A two-helix minibinder against a fungal enoyl-CoA hydratase

The starting design is a 67-residue minibinder that lays two helices across a helical face of enoyl-CoA hydratase from leotiomyceta. All the structures here are predictions, and the verdicts on binding are computed from them rather than measured.

Target sequence: MSVTVKYRGRIAIITLNVPAKLNALTSEGYFLLADCMRKVANDPEIVVTALTGRGRLFSAGADIQRTGNRNTDGQPSTPPIQQEAPPMQSAPFRQTQLRNLAHIIEVTEAFYTHPKLLVTALNGPCVGLSAALVAYSDFIYAMPHVYLFCPFTSLGITAEGGSTALFSRRMGFKFAAEALLMSKRIQCEELVRCGFINEVFDTGKDADQFLDRVLVEVETRLFSKLNPSSMLHVKALMRKPEIPLFASQTVEETLGVVDSLARAAKTADRVKEGKKGARL

Starting binder sequence: NKKKEELEKFKEEIIKRIIELAREYKRAYKKVKKNGDEEAKKLEKALEDALVELMEIFFEVEKEIRK

This is the structural model for those sequences.
Amino acid sequence: MSVTVKYRGRIAIITLNVPAKLNALTSEGYFLLADCMRKVANDPEIVVTALTGRGRLFSAGADIQRTGNRNTDGQPSTPPIQQEAPPMQSAPFRQTQLRNLAHIIEVTEAFYTHPKLLVTALNGPCVGLSAALVAYSDFIYAMPHVYLFCPFTSLGITAEGGSTALFSRRMGFKFAAEALLMSKRIQCEELVRCGFINEVFDTGKDADQFLDRVLVEVETRLFSKLNPSSMLHVKALMRKPEIPLFASQTVEETLGVVDSLARAAKTADRVKEGKKGARL
Amino acid sequence: NKKKEELEKFKEEIIKRIIELAREYKRAYKKVKKNGDEEAKKLEKALEDALVELMEIFFEVEKEIRK
């Protein structure tokens, strides 16, 4: 399965498990991730949801199945453009795009409504939608080679996962603008400095040992001295005023992607027509 | 003004409904993928059509707000 759940006492461990594709997830994979989050959300025995990836990346983001072209860091090498899309601005084109993006809306809601403490063990770089989802974590621990990368503007789309509101809250406006507007990779040291990452654990590239170290941190800091029901109630109150904002931004971002793709196809059509009209 | 406030409130309701439909779409999609359920295929298509319709309404509301 592309996403797995394992239980250890009061911890549910959700693992992105497509290491051969650098944990790039299809729409089905993100639907499965949402299901895992919601299943854990409804489990009264669980206090902490731990999220991690298997292999050298946390996740390369969405798997666009149409192309195997990815850079060595897992990002798409070309902007996503549908080759046989219906005429731009038509209802069939919009229907196709919204259907393909419905997973973004669903999985993001599963994250911003998640009632357990969300602890992410960043075993490697996080990209795109998956980077946005990580930012909903209550605590983030990372291996030293981690970076955050959101290639949205370089791909000609808006943004994903509620990141337009979430990132400035998590890392401050400066780093959010660098990540979202410049599509700049934000390195691990910068992520610690801005407060995105709580702590770095260097286990010499051993991701299993890294996860174990994060789970020890959860046990010693959260379970040994603190009241679980109080922690979850405090988290719910901290998140409550933000939920309407994340809901709105997720939907507007997703519809903005449809609008961006429509503009890209329209520009391509005008270039083709201009070349034909210039035949003298 | 008061019309602009009413349109913003309507936009918020559209957003809420789109989120609800995306969740329902996931359930239908999973049934289709699991066993090819014909009733789930009909529901999946109806939910896609509803999402497109709400998207179109959203864009029209956005246009009116910007006037």

The middle of the interface is largely hydrophobic. On the binder's first helix, Ile15, Ile18 and Ile19 gather around the target's Val251, while Ile19 and Ala22 lie against its Ile105. Farther along, binder Tyr25 and Tyr29 both meet the target's Phe31. From the second helix, Leu51, Met55, Phe58 and Phe59 cover a patch formed by the target's Leu98 and Leu255.

Salt bridges surround this core. Binder Lys11 pairs with target Glu252, Arg23 with target Glu109, Lys26 with target Asp35 and Glu106, Lys30 with target Asp35, and Lys33 with target Glu28. On the second helix the polarity is reversed, with binder Glu48 facing the target's Arg99. This design is the current lead until a variant outranks it.

1. Mutating isoleucine 18 to tyrosine and lysine 30 to arginine is predicted to be harmful. Binder Ile18 rests on the target's Val251, whereas the tyrosine leaves that residue for Ile105 and Leu255. Arg30 keeps the salt bridge to the target's Asp35, though its close contact shifts to Leu32. A rigid ring with a polar tip may sit awkwardly among these aliphatic side chains, but the trial cannot separate the two mutations. Neither is kept.

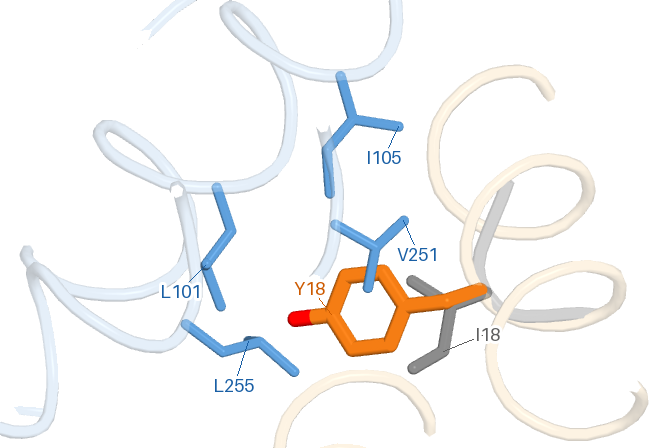
Isoleucine 18 to tyrosine beside target Ile105, Val251 and Leu255, with the old side chain in gray, the new one in orange and the target's residues in blue. Throughout, dashed lines are the polar contacts of just the one model drawn; the text goes by what most predictions agree on, which may be fewer bonds.

2. With alanine 22 to serine and tyrosine 29 to phenylalanine, the design comes out ahead in the prediction. Binder Ser22 retains the alanine's contact with the target's Ile105 and adds Ala102. Phe29 stays on the target's Phe31 and now also lies against Glu28, while binder Arg23 settles against the target's Arg38. The changes amount to one hydroxyl added and one removed, so the gain plausibly reflects a snugger fit, though either could be responsible. Both are carried forward in what is now the current lead.

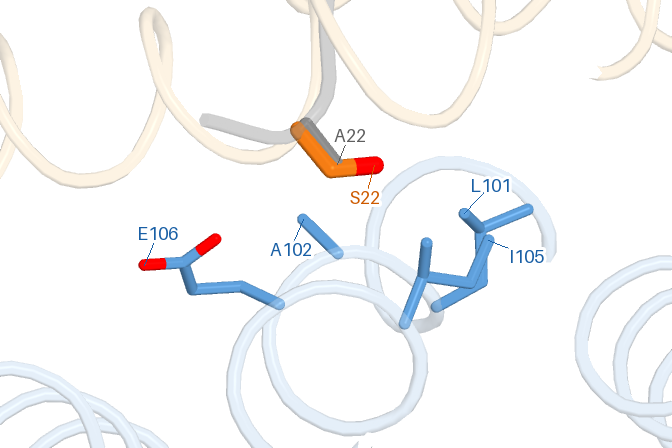
Alanine 22 to serine, with target Leu101, Ala102, Ile105 and Glu106.

3. The variant with lysine 11 to leucine and lysine 26 to arginine ranks far worse. The prediction cannot place it reliably on the target, so only the old contacts are there to guide us. Binder Lys11 forms a salt bridge with the target's Glu252, which leucine cannot do. Lys26 bridges the target's Asp35 and Glu106 while sitting close to the like-charged Arg38, a spot where a broader guanidinium group might be uncomfortable. Both lysines stay.

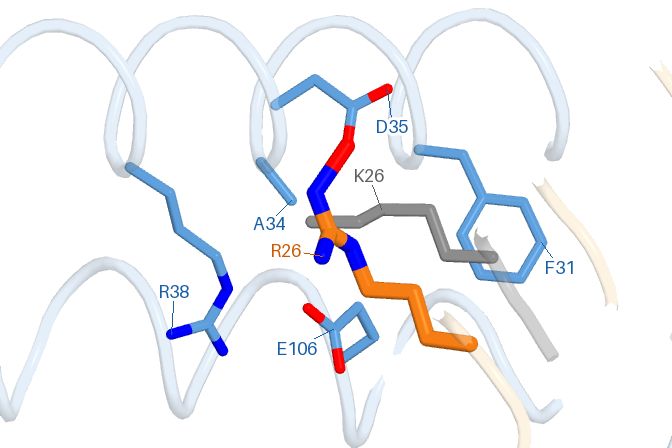
Lysine 26 to arginine among target Phe31, Asp35, Arg38 and Glu106.

4. Changing phenylalanine 29 to histidine and glutamate 48 to leucine leaves the design behind in the prediction. Binder His29 still touches the target's Phe31 and makes a hydrogen bond to Glu28, and Leu48 lies along the target's Arg99 as the glutamate does. Nearby, however, binder Lys33 loses its salt bridge to Glu28, and Lys30 is no longer snug against the target's Asp35. The end of the first helix may be less well seated with the smaller, more polar ring. The current lead stands.

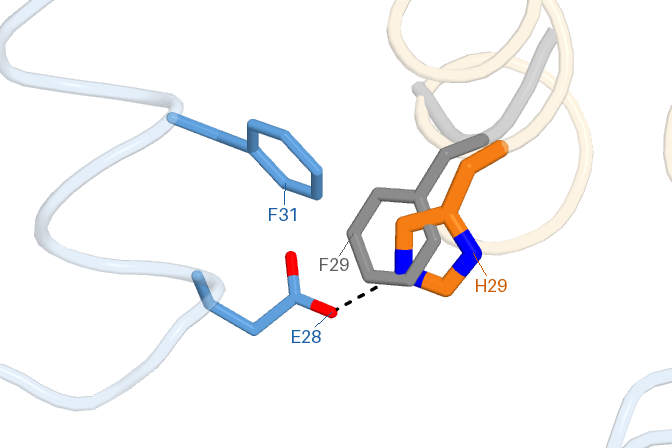
Phenylalanine 29 to histidine next to target Glu28 and Phe31.

5. Lysine 11 to arginine, together with methionine 55 to histidine, ranks worse. Binder Arg11 preserves the salt bridge with the target's Glu252 and adds a hydrogen bond to Ser248. Met55 spans the target's Leu98 and Leu255, but the histidine reaches only Leu98. A polar ring that covers less of this hydrophobic patch is the likelier liability, and the extra hydrogen bond does not rescue the pair. Both mutations are dropped.

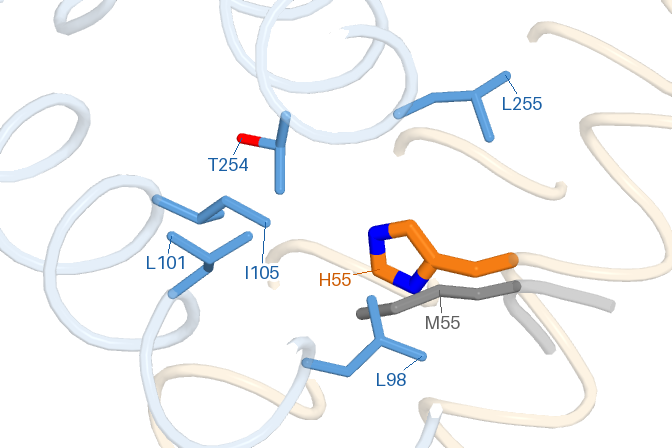
Methionine 55 to histidine, with target Leu98, Leu101, Ile105 and Leu255.

6. Arginine 23 to tyrosine with methionine 55 to glutamine is predicted to be very harmful, and no dependable binding arrangement emerges. In the current lead, binder Arg23 lies against the target's Arg38 and Glu106 and forms a salt bridge with Glu109, and tyrosine has no charge to offer there. Glutamine has roughly the reach of methionine but would bring an amide to the target's Leu98 and Leu255. Either change could account for the result, and neither goes forward.

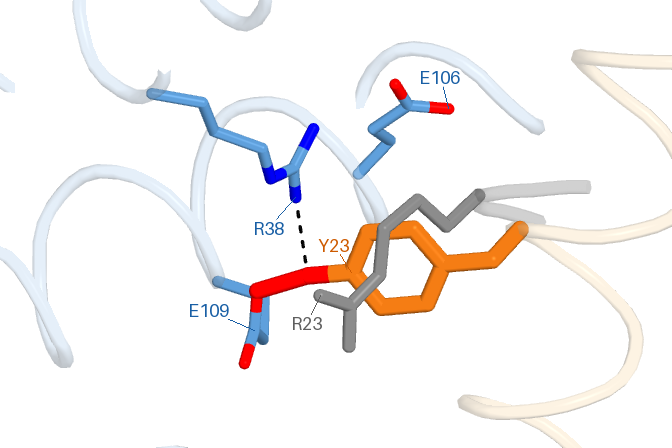
Arginine 23 to tyrosine near target Arg38, Glu106 and Glu109.

7. The design ranks worse with valine 52 to isoleucine and phenylalanine 59 to methionine. Binder residue 52 moves from the target's Gln95 to Arg94 and Leu98. The more striking change is at 59, where the phenylalanine touches the target's Arg94, Leu255 and Asp259 and the methionine makes no consistent contact at all. A broad, flat ring probably covers this end of the site better than a slender, flexible chain. Val52 and Phe59 remain.

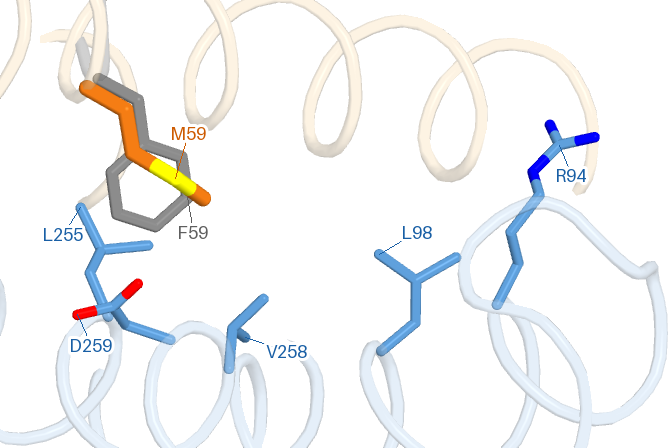
Phenylalanine 59 to methionine, with target Arg94, Leu255, Val258 and Asp259.

8. Pairing isoleucine 18 to tyrosine with methionine 55 to phenylalanine is predicted to be harmful. Binder Tyr18 again gives up the target's Val251, this time for Leu98, Ile105 and Leu255. Phe55 keeps the methionine's contacts with Leu98 and Leu255 and adds the target's Val258, but binder Phe59 loses touch with Leu255. Two new rings converging on the same leucines may crowd their neighbor away, so touching more residues need not mean fitting better. The current lead is unchanged.

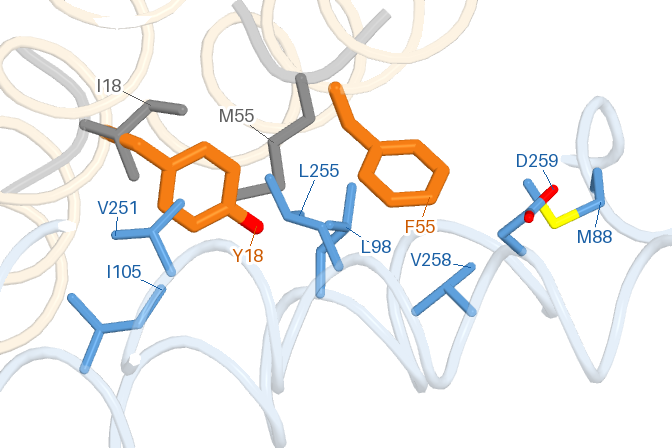
Methionine 55 to phenylalanine and isoleucine 18 to tyrosine, with target Leu98, Ile105, Val251, Leu255 and Val258.

9. Tyrosine 25 to phenylalanine plus lysine 33 to histidine comes out far behind in the prediction. Binder Phe25 keeps the tyrosine's contacts with the target's Phe31 and Ala102 and adds Arg99. His33 has no lasting contact in place of the lysine's salt bridge to the target's Glu28, and binder Arg23 comes away from the target's Arg38. The missing hydroxyl or the missing charge may matter, but these modest contact changes do not explain so large a drop. Neither mutation is retained.

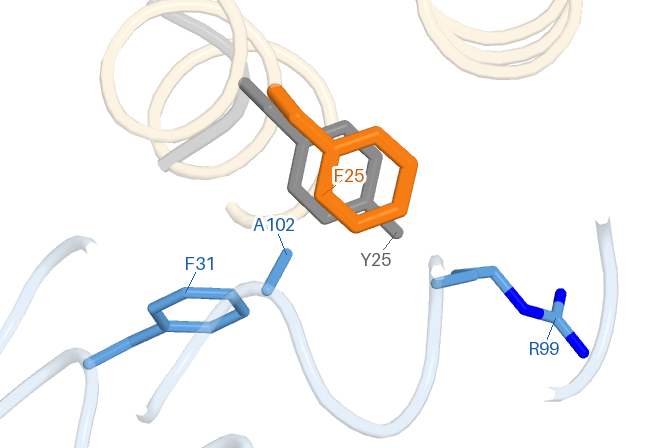
Tyrosine 25 to phenylalanine beside target Phe31, Arg99 and Ala102.

10. Mutating isoleucine 19 to methionine and arginine 23 to leucine ranks far worse, leaving the binder's position on the target uncertain. Binder Ile19 is a central residue, fitted against the target's Ile105, Glu109, Ala247 and Val251, and an unbranched chain may not fill that space as well. Leu23 cannot form the salt bridge with Glu109. This is the second uncharged replacement for Arg23 to accompany a large loss, which suggests that its charge matters, although each comes with another mutation. The current lead keeps both original residues.

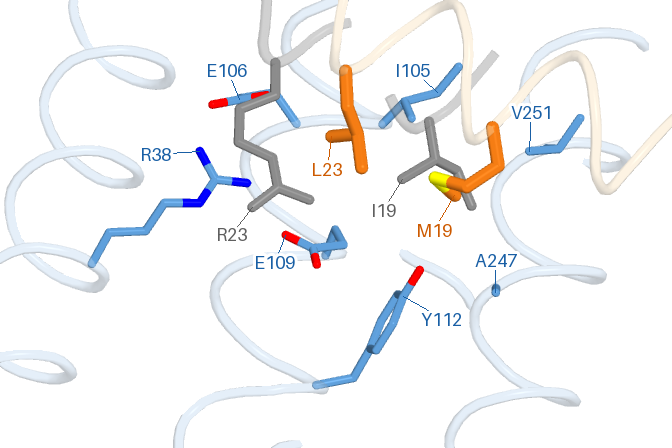
Isoleucine 19 to methionine and arginine 23 to leucine, with target Arg38, Ile105, Glu106, Glu109, Ala247 and Val251.

11. Serine 22 to arginine and phenylalanine 59 to valine are together predicted to be very harmful. Here too there is no trustworthy model of the complex. Binder Ser22 sits directly against the target's Ala102 and Ile105, where there is probably little room for a long, charged side chain. Val59 is unlikely to span the target's Arg94, Leu255 and Asp259 as the ring does, and its branched shape is less suited to a helix. Both are discarded.

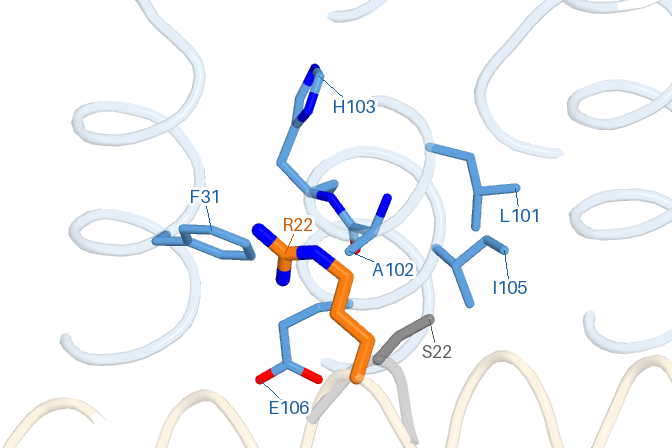
Serine 22 to arginine, laid onto the earlier design's pose, with target Leu101, Ala102, Ile105 and Glu106.

12. Isoleucine 18 to methionine combined with glutamate 48 to leucine is predicted to be helpful. Binder Met18 trades the target's Val251 for Leu255, and Leu48 lies against the target's Gln95 as well as Arg99. The gain comes even though binder Lys33 loses its salt bridge to the target's Glu28. Tyrosine at 18 also reaches Leu255, so any advantage of methionine probably lies in getting there with a slim, adaptable chain. Leucine can use the nonpolar stems of glutamine and arginine, but it also appears in the lower-ranked variant of trial 4, and its own contribution is unresolved. This variant becomes the current lead.

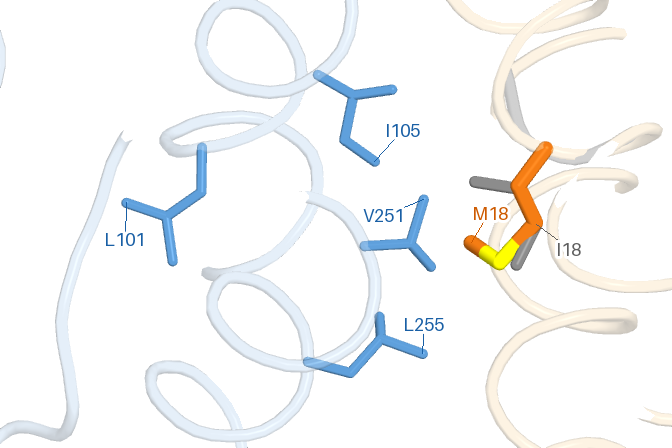
Isoleucine 18 to methionine among target Leu101, Ile105, Val251 and Leu255.

13. With lysine 26 to arginine and glutamate 56 to serine, the design ranks worse. Binder Arg26 keeps the salt bridges to the target's Asp35 and Glu106 and remains near Arg38, but fits less closely against Asp35. Binder Glu56 lies against the target's Arg94 and forms a salt bridge with it, which the serine reduces to a hydrogen bond. Binder Leu48 gains a contact with the target's Leu98. The lost charge pair is a reasonable suspect, though arginine at 26 has now featured in two losses. Neither mutation is adopted.

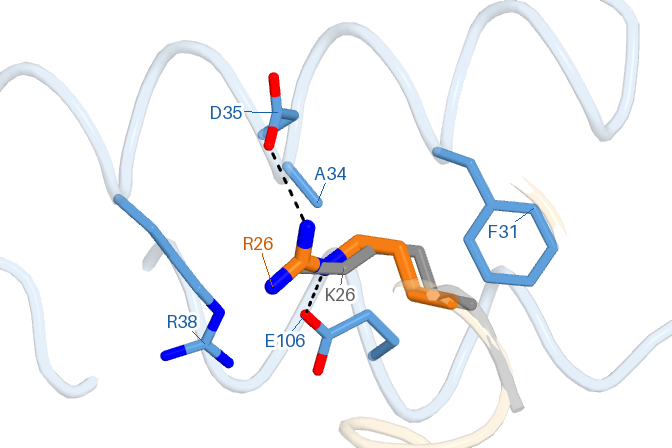
Lysine 26 to arginine, with target Phe31, Ala34, Asp35, Arg38 and Glu106.

14. Returning leucine 48 to glutamate while changing methionine 55 to isoleucine puts the design far behind in the prediction, without a reliable placement on the target. In the current lead, binder Leu48 touches the target's Gln95 and Arg99, and Met55 stretches across Arg94, Leu98, Leu255 and Val258. Earlier designs sit well enough with Glu48, so suspicion falls mainly on the isoleucine, which is shorter than methionine and branched close to the backbone. Leu48 and Met55 stay.

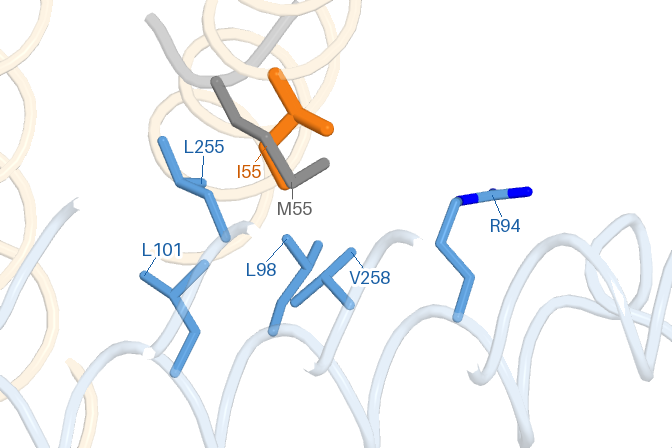
Methionine 55 to isoleucine, with target Arg94, Leu98, Leu255 and Val258.

15. Glutamate 12 to glutamine with lysine 26 to alanine is predicted to be harmless, ranking about level with the current lead. Binder Glu12 has no regular partner, and the glutamine only grazes the target's Ser248. Ala26 still touches the target's Phe31 and Glu106 but gives up the salt bridges to Asp35 and Glu106. It also removes a positive charge from beside the target's Arg38, which may offset that loss. Those bridges therefore seem less important than they look. With no gain, the current lead is retained.

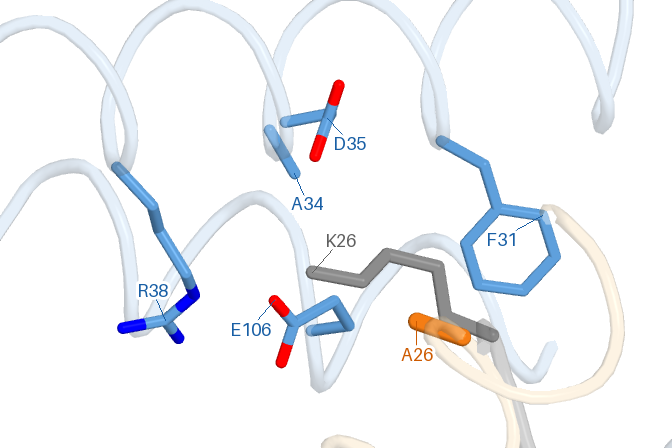
Lysine 26 to alanine beside target Phe31, Asp35, Arg38 and Glu106.

The best design overall is the one from trial 12, which ranks better than the start and has a confidently predicted interface. It carries four mutations: isoleucine 18 to methionine, alanine 22 to serine, tyrosine 29 to phenylalanine and glutamate 48 to leucine.

Final binder sequence: NKKKEELEKFKEEIIKRMIELSREYKRAFKKVKKNGDEEAKKLEKALLDALVELMEIFFEVEKEIRK

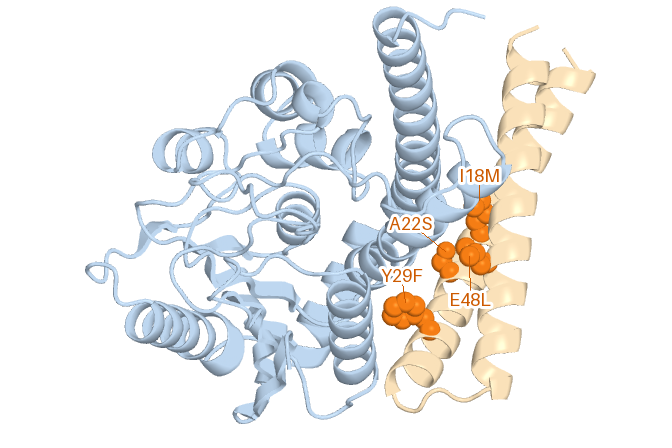
The final complex, with the target in pale blue, the binder in pale orange and the side chains that differ from the start as orange spheres.

Because every trial changes two residues, what this target wants has to be inferred from pairs. The predictions favor a closely fitted hydrophobic core, with binder Ile15 and Ile19 on the target's Val251, a small residue at 22 against its Ile105, and flexible methionines at 18 and 55 reaching its Leu255. They favor aromatic rings on either side, with binder Tyr25 and Phe29 at the target's Phe31, and Phe58 and Phe59 at its Leu255. Leucine at binder position 48 can lie along the target's Gln95 and Arg99.

Around the rim, the predictions favor keeping binder Arg23 opposite the target's Glu109 and, more tentatively, Lys11 opposite its Glu252 and Glu56 opposite its Arg94. The charge at binder position 26 appears dispensable. The changes to avoid, on this evidence, are tyrosine at 18, a large charged residue at 22, an uncharged one at 23, arginine at 26, polar, branched or aromatic substitutes for Met55, and smaller side chains at 59. Even the mild-looking combination of Phe25 and His33 is strongly disfavored in the predictions.